# Reading a nanobody interface with a cupin protein

The target is a cupin type-2 domain-containing protein from Burkholderiales.

Target sequence: MSLPHLASGQIASVLPLGARLDQTATQALFKEGPLEVMRLVLKAGKHVPPHAVDGPMTVQCLEGEVRVRVDGSERQLHQGDLLYLGPCVRYDVTAVSDASVLVTMVLPGSR

Starting nanobody, numbered sequentially rather than by an antibody scheme: EVQLLESGGGEVQPGGSLRLSCAASGFTFSDYSMSWYRQAPGKQREWVSQIITAGSTDYAESVKGRFTISRDNAKNTLYLQMSSLRAEDTAVYYCAKSDTRSGVAFFPELIDVWGQGTLVTVKP

In silico complex, binder last:
Amino acid sequence: MSLPHLASGQIASVLPLGARLDQTATQALFKEGPLEVMRLVLKAGKHVPPHAVDGPMTVQCLEGEVRVRVDGSERQLHQGDLLYLGPCVRYDVTAVSDASVLVTMVLPGSR
Amino acid sequence: EVQLLESGGGEVQPGGSLRLSCAASGFTFSDYSMSWYRQAPGKQREWVSQIITAGSTDYAESVKGRFTISRDNAKNTLYLQMSSLRAEDTAVYYCAKSDTRSGVAFFPELIDVWGQGTLVTVKP
Repeated sequence: MSLPHLASGQIASVLPLGARLDQTATQALFKEGPLEVMRLVLKAGKHVPPHAVDGPMTVQCLEGEVRVRVDGSERQLHQGDLLYLGPCVRYDVTAVSDASVLVTMVLPGSR
Repeated sequence: EVQLLESGGGEVQPGGSLRLSCAASGFTFSDYSMSWYRQAPGKQREWVSQIITAGSTDYAESVKGRFTISRDNAKNTLYLQMSSLRAEDTAVYYCAKSDTRSGVAFFPELIDVWGQGTLVTVKP
């Protein structure tokens, strides 16, 4: 069950959830045309399976630690780190600790 | 009203095949990523496969190579072709409509609408 999207002009805070992380669900914040933004909430050990999106994207660690594997190499993101991924790059994510992550995607129209 | 109606479940022997269908209505089907989930008795619902609006597909490791997701946007129908079925594939299978066009639909929190489910039983 998804939560309501933000309307134009509405503010969402992306500050760390802290203690509220256990009670906060992964949420699509909004989507408009090619732009989609979501907050992933990941408990320690959660694995986001390998996948790719058809446009450029960023993964920004808002709190906690996550490990991102891209093309077989791993890198760890900490609070404040931002990772850019080009279109169609496959990646997975593993939460090393309880974490939340902001994902921004620019998606082309259908082919 | 958005509706998802699954069909095609049943009993099969190990190694058998089934094709699941999901008829969708009440929304512009081609605008949304779609997914299949499954739930075995006593277990949490788990992601199986997704197909995003651009047509790219992703699969859980446990089904990769055996299951194929597809969609027919003209018929508003999602499919799951299952082959080489195993006892651990026994579950109720759910069609799911994502809240997003790209669909990172392996987060159940991003699913807008769930179907009622169709039971697949693979005899031991």

Every structure and effect described here is a computed prediction, not a measurement.

## The CDR3 loop

In the binder's CDR3 loop, R101 hydrogen-bonds to the backbone of target G33 and, through its own backbone, to target E36. Is this binder improved by R101Y?

Prediction: It appears not; little changes. The tyrosine keeps the backbone bond to E36 and rests against target K31 and S110, while binder E109 gains a hydrogen bond to the backbone of target T26. These contacts may make up for those of the arginine. The starting design remains the baseline, the best design so far, on which each trial is built.

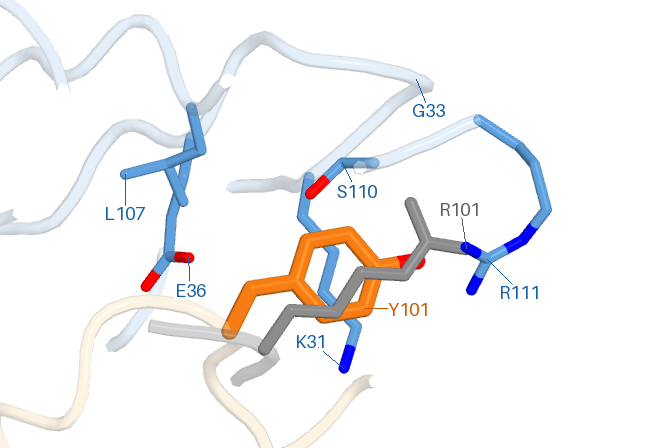
R101Y near target K31, G33, E36 and S110, with the old side chain gray, the new one orange and target residues blue. Each close-up shows one of several predicted models, with close polar atoms joined by dashes; the text follows the consensus of the predictions, so the two can differ.

Binder F107 lies against a largely hydrophobic patch formed by target T26, L40, L42 and V48. Does F107V compromise binding?

Prediction: Yes, binding is expected to suffer. The variant cannot be placed reliably on the target, so its contacts are unknown. Valine is hydrophobic too, but is probably too short to cover the surface that the ring spans.

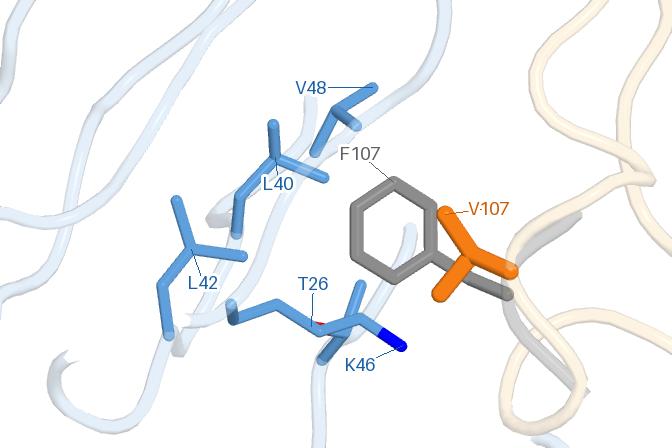
F107V with target T26, L40, L42, K46 and V48.

Binder I111 only grazes M1 and S2 at the target's N-terminus. Would you expect I111N to help this binder engage the target?

Prediction: No, engagement seems unaffected. The asparagine finds no lasting partner. Elsewhere, binder F107 reaches target K46, binder E109 bonds to the backbone of target T26, and the backbone of binder D99 loses its bond to target K31. Position 111 appears peripheral, and the mutation is not kept.

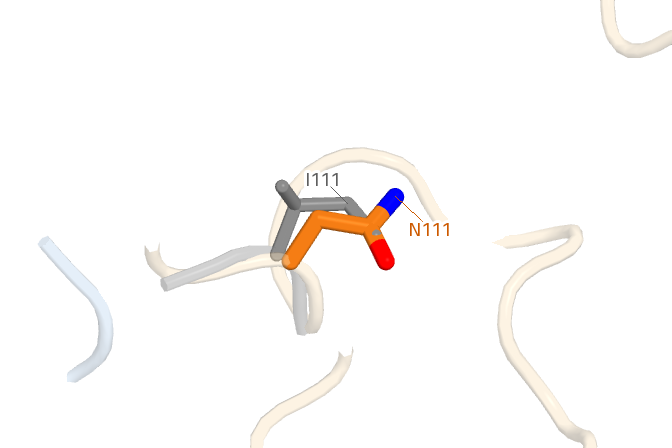
I111N, with no target residue near enough to be drawn.

Return to binder F107 and its patch of target T26, L40, L42 and V48. If we make F107D, do we lose affinity?

Prediction: Yes, computed affinity falls. Again, no dependable bound arrangement emerges. Burying a carboxylate against leucine and valine means stripping away its water with little in return. Together with the valine result, this suggests that the position needs both size and hydrophobicity, and F107 stays.

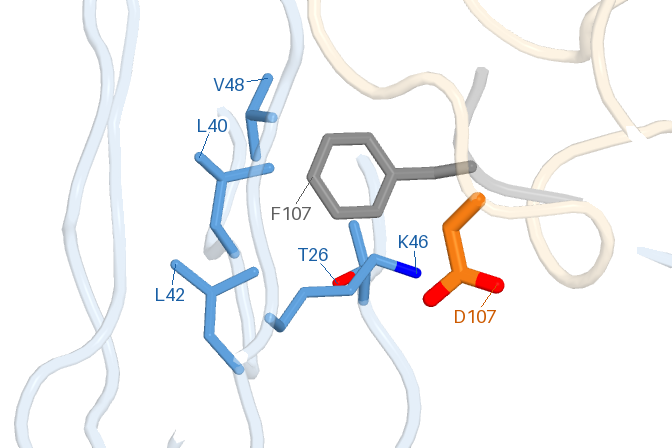
F107D with target T26, L40, L42, K46 and V48.

Binder T100 makes only glancing contact with target A28, K31, E36 and M38. How would T100G change the interaction with the target?

Prediction: It would be expected to strengthen it greatly. The glycine itself merely brushes K31 and E36, while binder D99 trades its backbone bond to K31 for packing against it. The contacts alone do not explain so large a gain. Removing the side chain may relieve crowding, or allow a backbone shape that threonine resists. T100G joins the baseline.

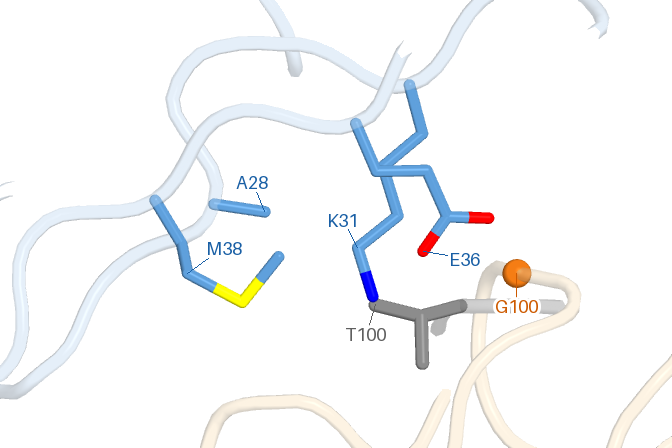
T100G beside target A28, K31, E36 and M38.

## CDR2 alongside CDR3

In the binder's CDR2 loop, I52 skims target A52 and D54. In CDR3, F106 lies on target V48, P49 and H51. Is this binder improved by I52L/F106E?

Prediction: It appears so. L52 settles against target V53, and E106 retains contact with P49 while its backbone bonds to target K46. Binder T53 and D58 gain hydrogen bonds to the backbones of target P108 and A52, respectively, and binder R101 also meets P108. Packing is lost between binder A54 and target D54, and between binder V104 and target M38.

Leucine's different branching may seat CDR2 better, and glutamate may suit the neighborhood of a lysine, but neither mutation is tested alone. Both enter the baseline.

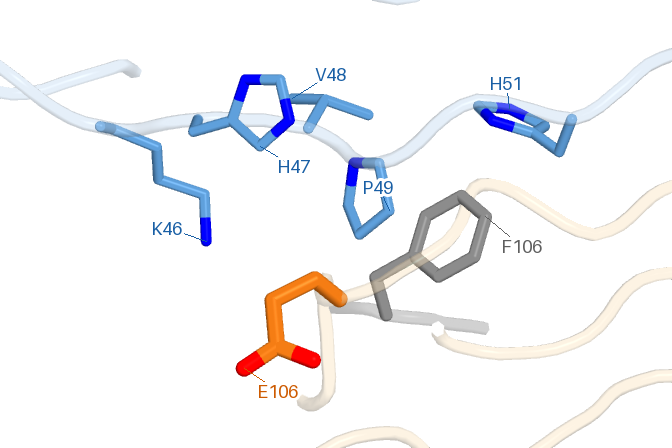
F106E near target K46, V48, P49 and H51.

Binder A54 now sits at the fringe of target D54, P108, G109 and R111, while binder L110 presses against target T26, Q27 and A28. Does A54R/L110R compromise binding?

Prediction: Yes, modelled binding is severely compromised, and the complex is too uncertain to read contacts from. A long, charged arginine may fit poorly where L110 lies against the target, or R54 may be repelled by target R111. The trial cannot separate these possibilities, and neither mutation is kept.

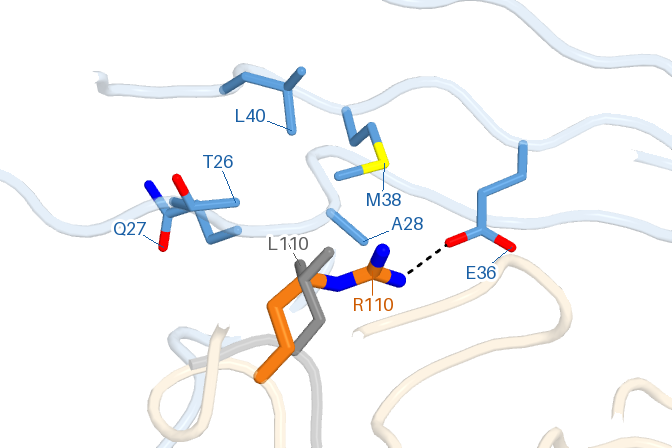
L110R with target T26, Q27, A28 and M38.

Binder T53 bonds to the backbone of target P108 and touches target S110. Binder R101 now bonds to the backbones of target G33 and L107 and extends along P108 and G109. Would you expect T53I/R101S to help this binder engage the target?

Prediction: No, it should hinder engagement greatly. I53 still touches S110 but has no hydroxyl for the hydrogen bond, and S101 makes only faint contacts. Binder D99 loses its salt bridge to target K31, although binder V104 gains contact with target M38 and L40. The lost bonds to the target's backbone are a likely cause, with each mutation's share unknown. The baseline stands.

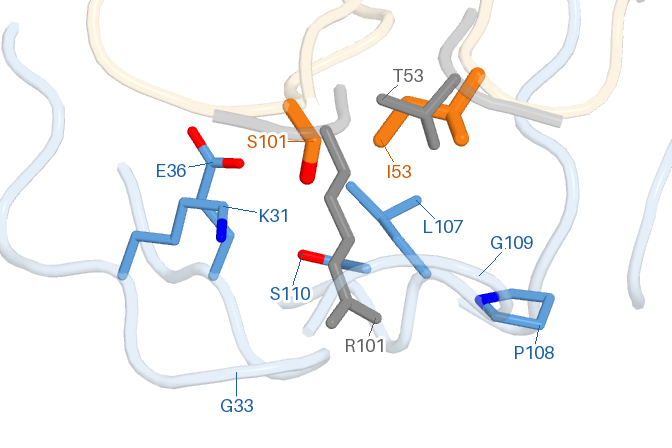
T53I/R101S among target K31, G33, E36, L107, P108 and S110.

Binder D58 rests on target H51, bonds to the backbone of target A52 and forms a salt bridge with target R90. If we make D58N, do we lose affinity?

Prediction: No, we gain predicted affinity. Asparagine gives up the salt bridge but preserves the other two contacts. Binder A54 now packs against target P108, and binder S56 against target D54. A neutral amide may be easier to bury here than a carboxylate, since a salt bridge does not always repay the cost of removing water. D58N is carried forward.

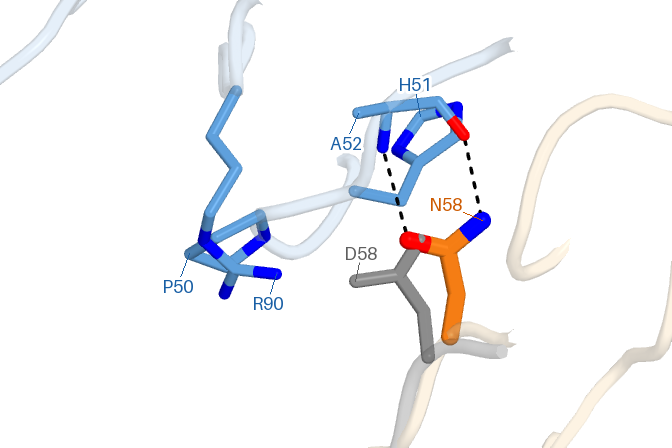
D58N with target P50, H51, A52 and R90.

## The middle of CDR3

The small side chain of binder A105 sits against target P49 and H51. How would A105V change the interaction with the target?

Prediction: It would be expected to weaken it sharply. Valine holds no consistent contact, and CDR2 meets the target differently. Binder L52 moves from target V53 to H51, binder N58 picks up target P49 and P50, and binder T53 and A54 lose their contacts with target P108. The branched side chain probably does not fit and displaces the binder. The mutation is dropped.

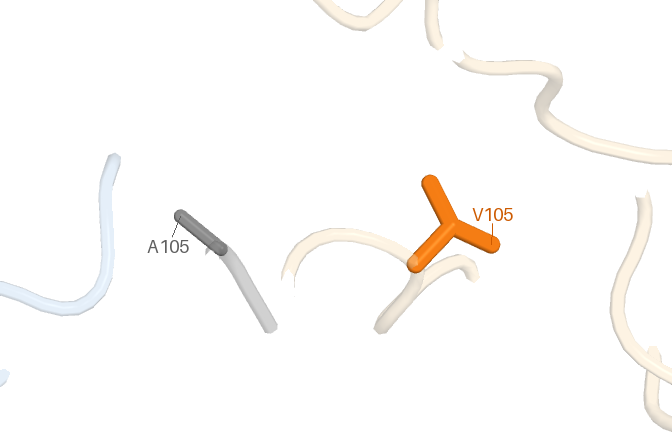
A105V, with the old binder laid onto the new pose and no target residue close enough to draw.

Binder R101 stretches across target G33, P34, L107, P108 and G109, bonding to the backbones of G33 and L107. Is this binder improved by R101V?

Prediction: It appears not; computed binding becomes much worse. Valine touches target K31, E36 and L107 but makes none of arginine's hydrogen bonds. Binder A54, S56 and D99 also lose packing against the target. Tyrosine is tolerated here, albeit in the starting design, so reach may matter more than charge. R101 stays.

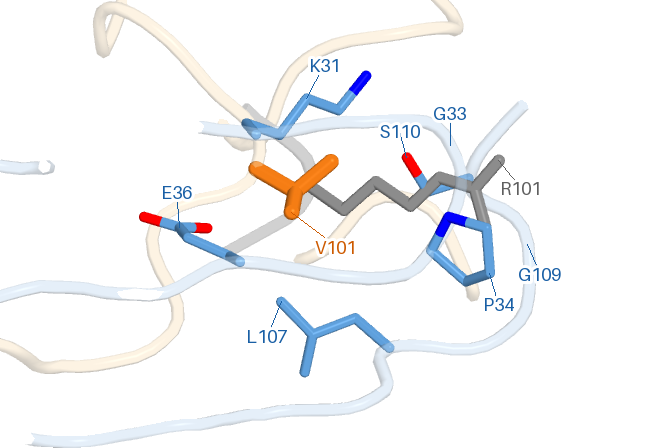
R101V near target K31, G33, P34, E36 and L107.

Consider binder A105 again, tucked against target P49 and H51. Does A105P compromise binding?

Prediction: It doesn't; it strengthens modelled binding. Proline touches the same two residues and nothing changes elsewhere, so new partners do not explain the gain. Its ring closes onto the backbone and may hold the loop in a suitable shape without projecting the way valine's branches do. A105P becomes part of the baseline.

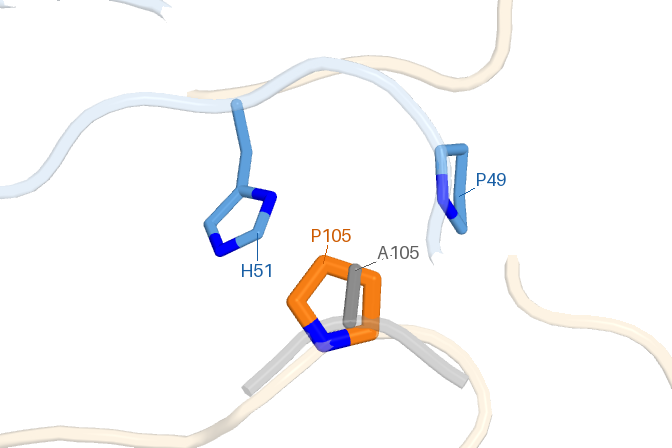
A105P beside target P49 and H51.

## CDR2 and the flanks of CDR3

Binder L52 makes a hydrophobic contact with target V53. Would you expect L52D to help this binder engage the target?

Prediction: No, it should hinder engagement severely. The aspartate scarcely reaches target A52 and D54. Hydrogen bonds disappear between binder S56 and target D54, and between the backbone of binder S102 and target K31. The mutation probably costs twice, by removing nonpolar packing and by putting a negative charge near target D54. L52 is retained.

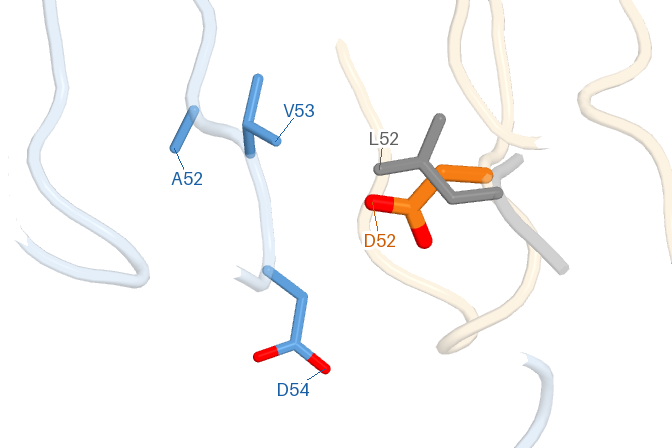
L52D with target A52, V53 and D54.

Binder G100 has only the lightest contact with target K31 and E36. If we make G100L, do we lose affinity?

Prediction: Yes, predicted affinity falls, even though leucine packs against target A28, K31, E36 and M38. Binder D99 exchanges its salt bridge and packing with K31 for a backbone bond, and binder S102 loses its own backbone bond to that lysine. Both threonine and leucine rank below glycine, which suggests that bulk here disturbs the neighboring residues. The baseline keeps G100.

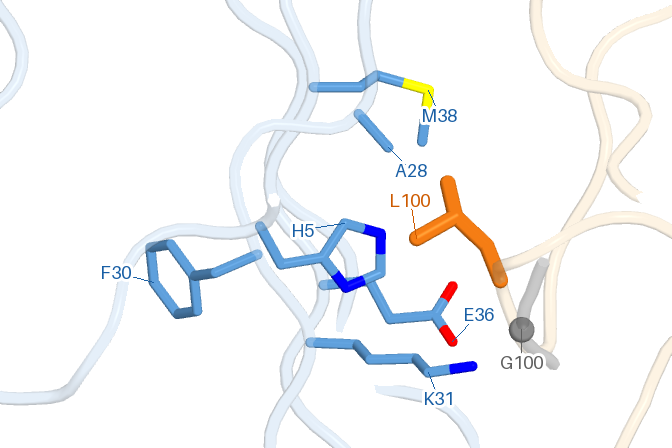
G100L among target A28, K31, E36 and M38.

Binder A54 touches target P108, and binder L110 lies across target T26, Q27, A28 and M38. How would A54V/L110P change the interaction with the target?

Prediction: It would be expected to weaken it greatly, and no trustworthy placement of the binder results. Proline could remove leucine's packing and distort CDR3, while valine could crowd CDR2. Both variants that replace L110 fare badly, but both also alter A54, so the cause remains open. The pair is set aside.

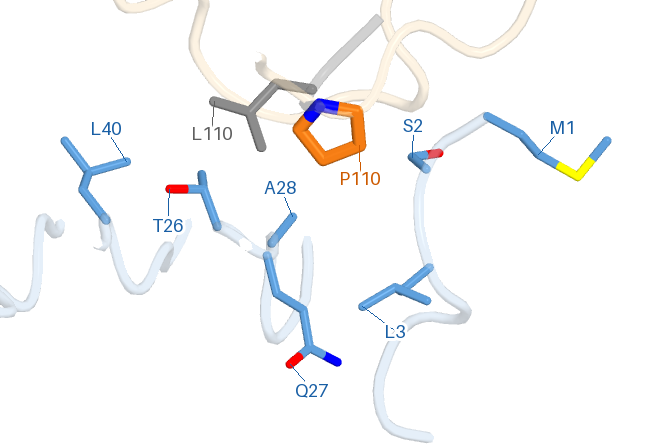
L110P, with the variant laid onto the earlier design's pose, near target T26, Q27, A28 and L40.

Now take binder A54 alone, resting against target P108. Is this binder improved by A54S?

Prediction: It appears not; the result is about the same. Serine hydrogen-bonds to target D54 in place of the packing on P108. This looks like an even trade between two small residues, and the baseline keeps alanine.

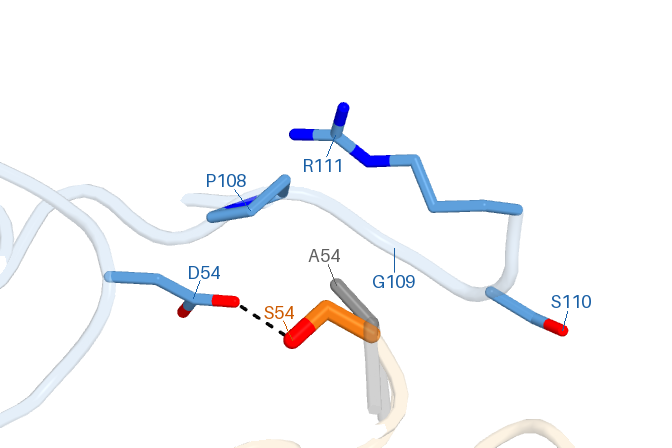
A54S near target D54, P108 and G109.

## The whole interface

The best design of the series carries I52L/D58N/T100G/A105P/F106E and is predicted to bind far better than the starting nanobody.

Final sequence: EVQLLESGGGEVQPGGSLRLSCAASGFTFSDYSMSWYRQAPGKQREWVSQILTAGSTNYAESVKGRFTISRDNAKNTLYLQMSSLRAEDTAVYYCAKSDGRSGVPEFPELIDVWGQGTLVTVKP

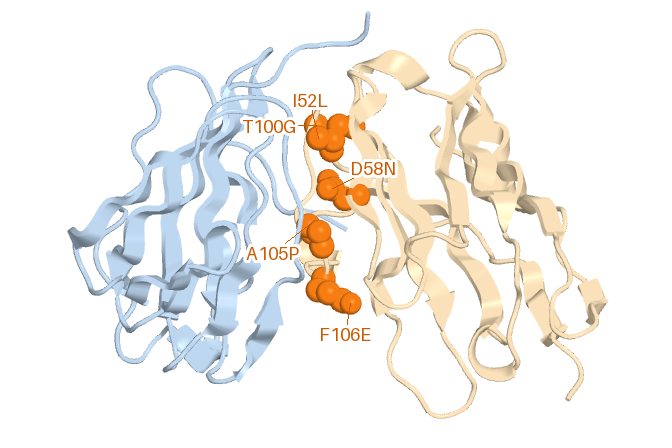
The final complex, with the target pale blue, the binder pale orange and the side chains that differ from the start as orange spheres.

In the binder's CDR3, the predictions favor a large hydrophobic side chain at 107, with phenylalanine covering target L40, L42 and V48. They favor a long residue at 101, where arginine bonds to the backbones of target G33 and L107. Loop shape seems to matter too, with glycine preferred at 100 and proline at 105. Binder D99, paired with target K31, and binder L110, lying along target T26 to A28, look worth preserving, though neither is varied alone.

In the binder's CDR2, they favor a hydrophobic residue at 52 against target V53 and a neutral amide at 58 beside target H51 and A52. Alanine and serine serve about equally at 54. The evidence for binder T53, as for E106 in CDR3, comes only from paired mutations.

The predictions argue against a short or negatively charged residue at 107, a short one at 101, bulk at 100, valine's branching at 105 and a negative charge at 52. Extra contact is not enough here if it comes at the expense of the neighboring residues' fit.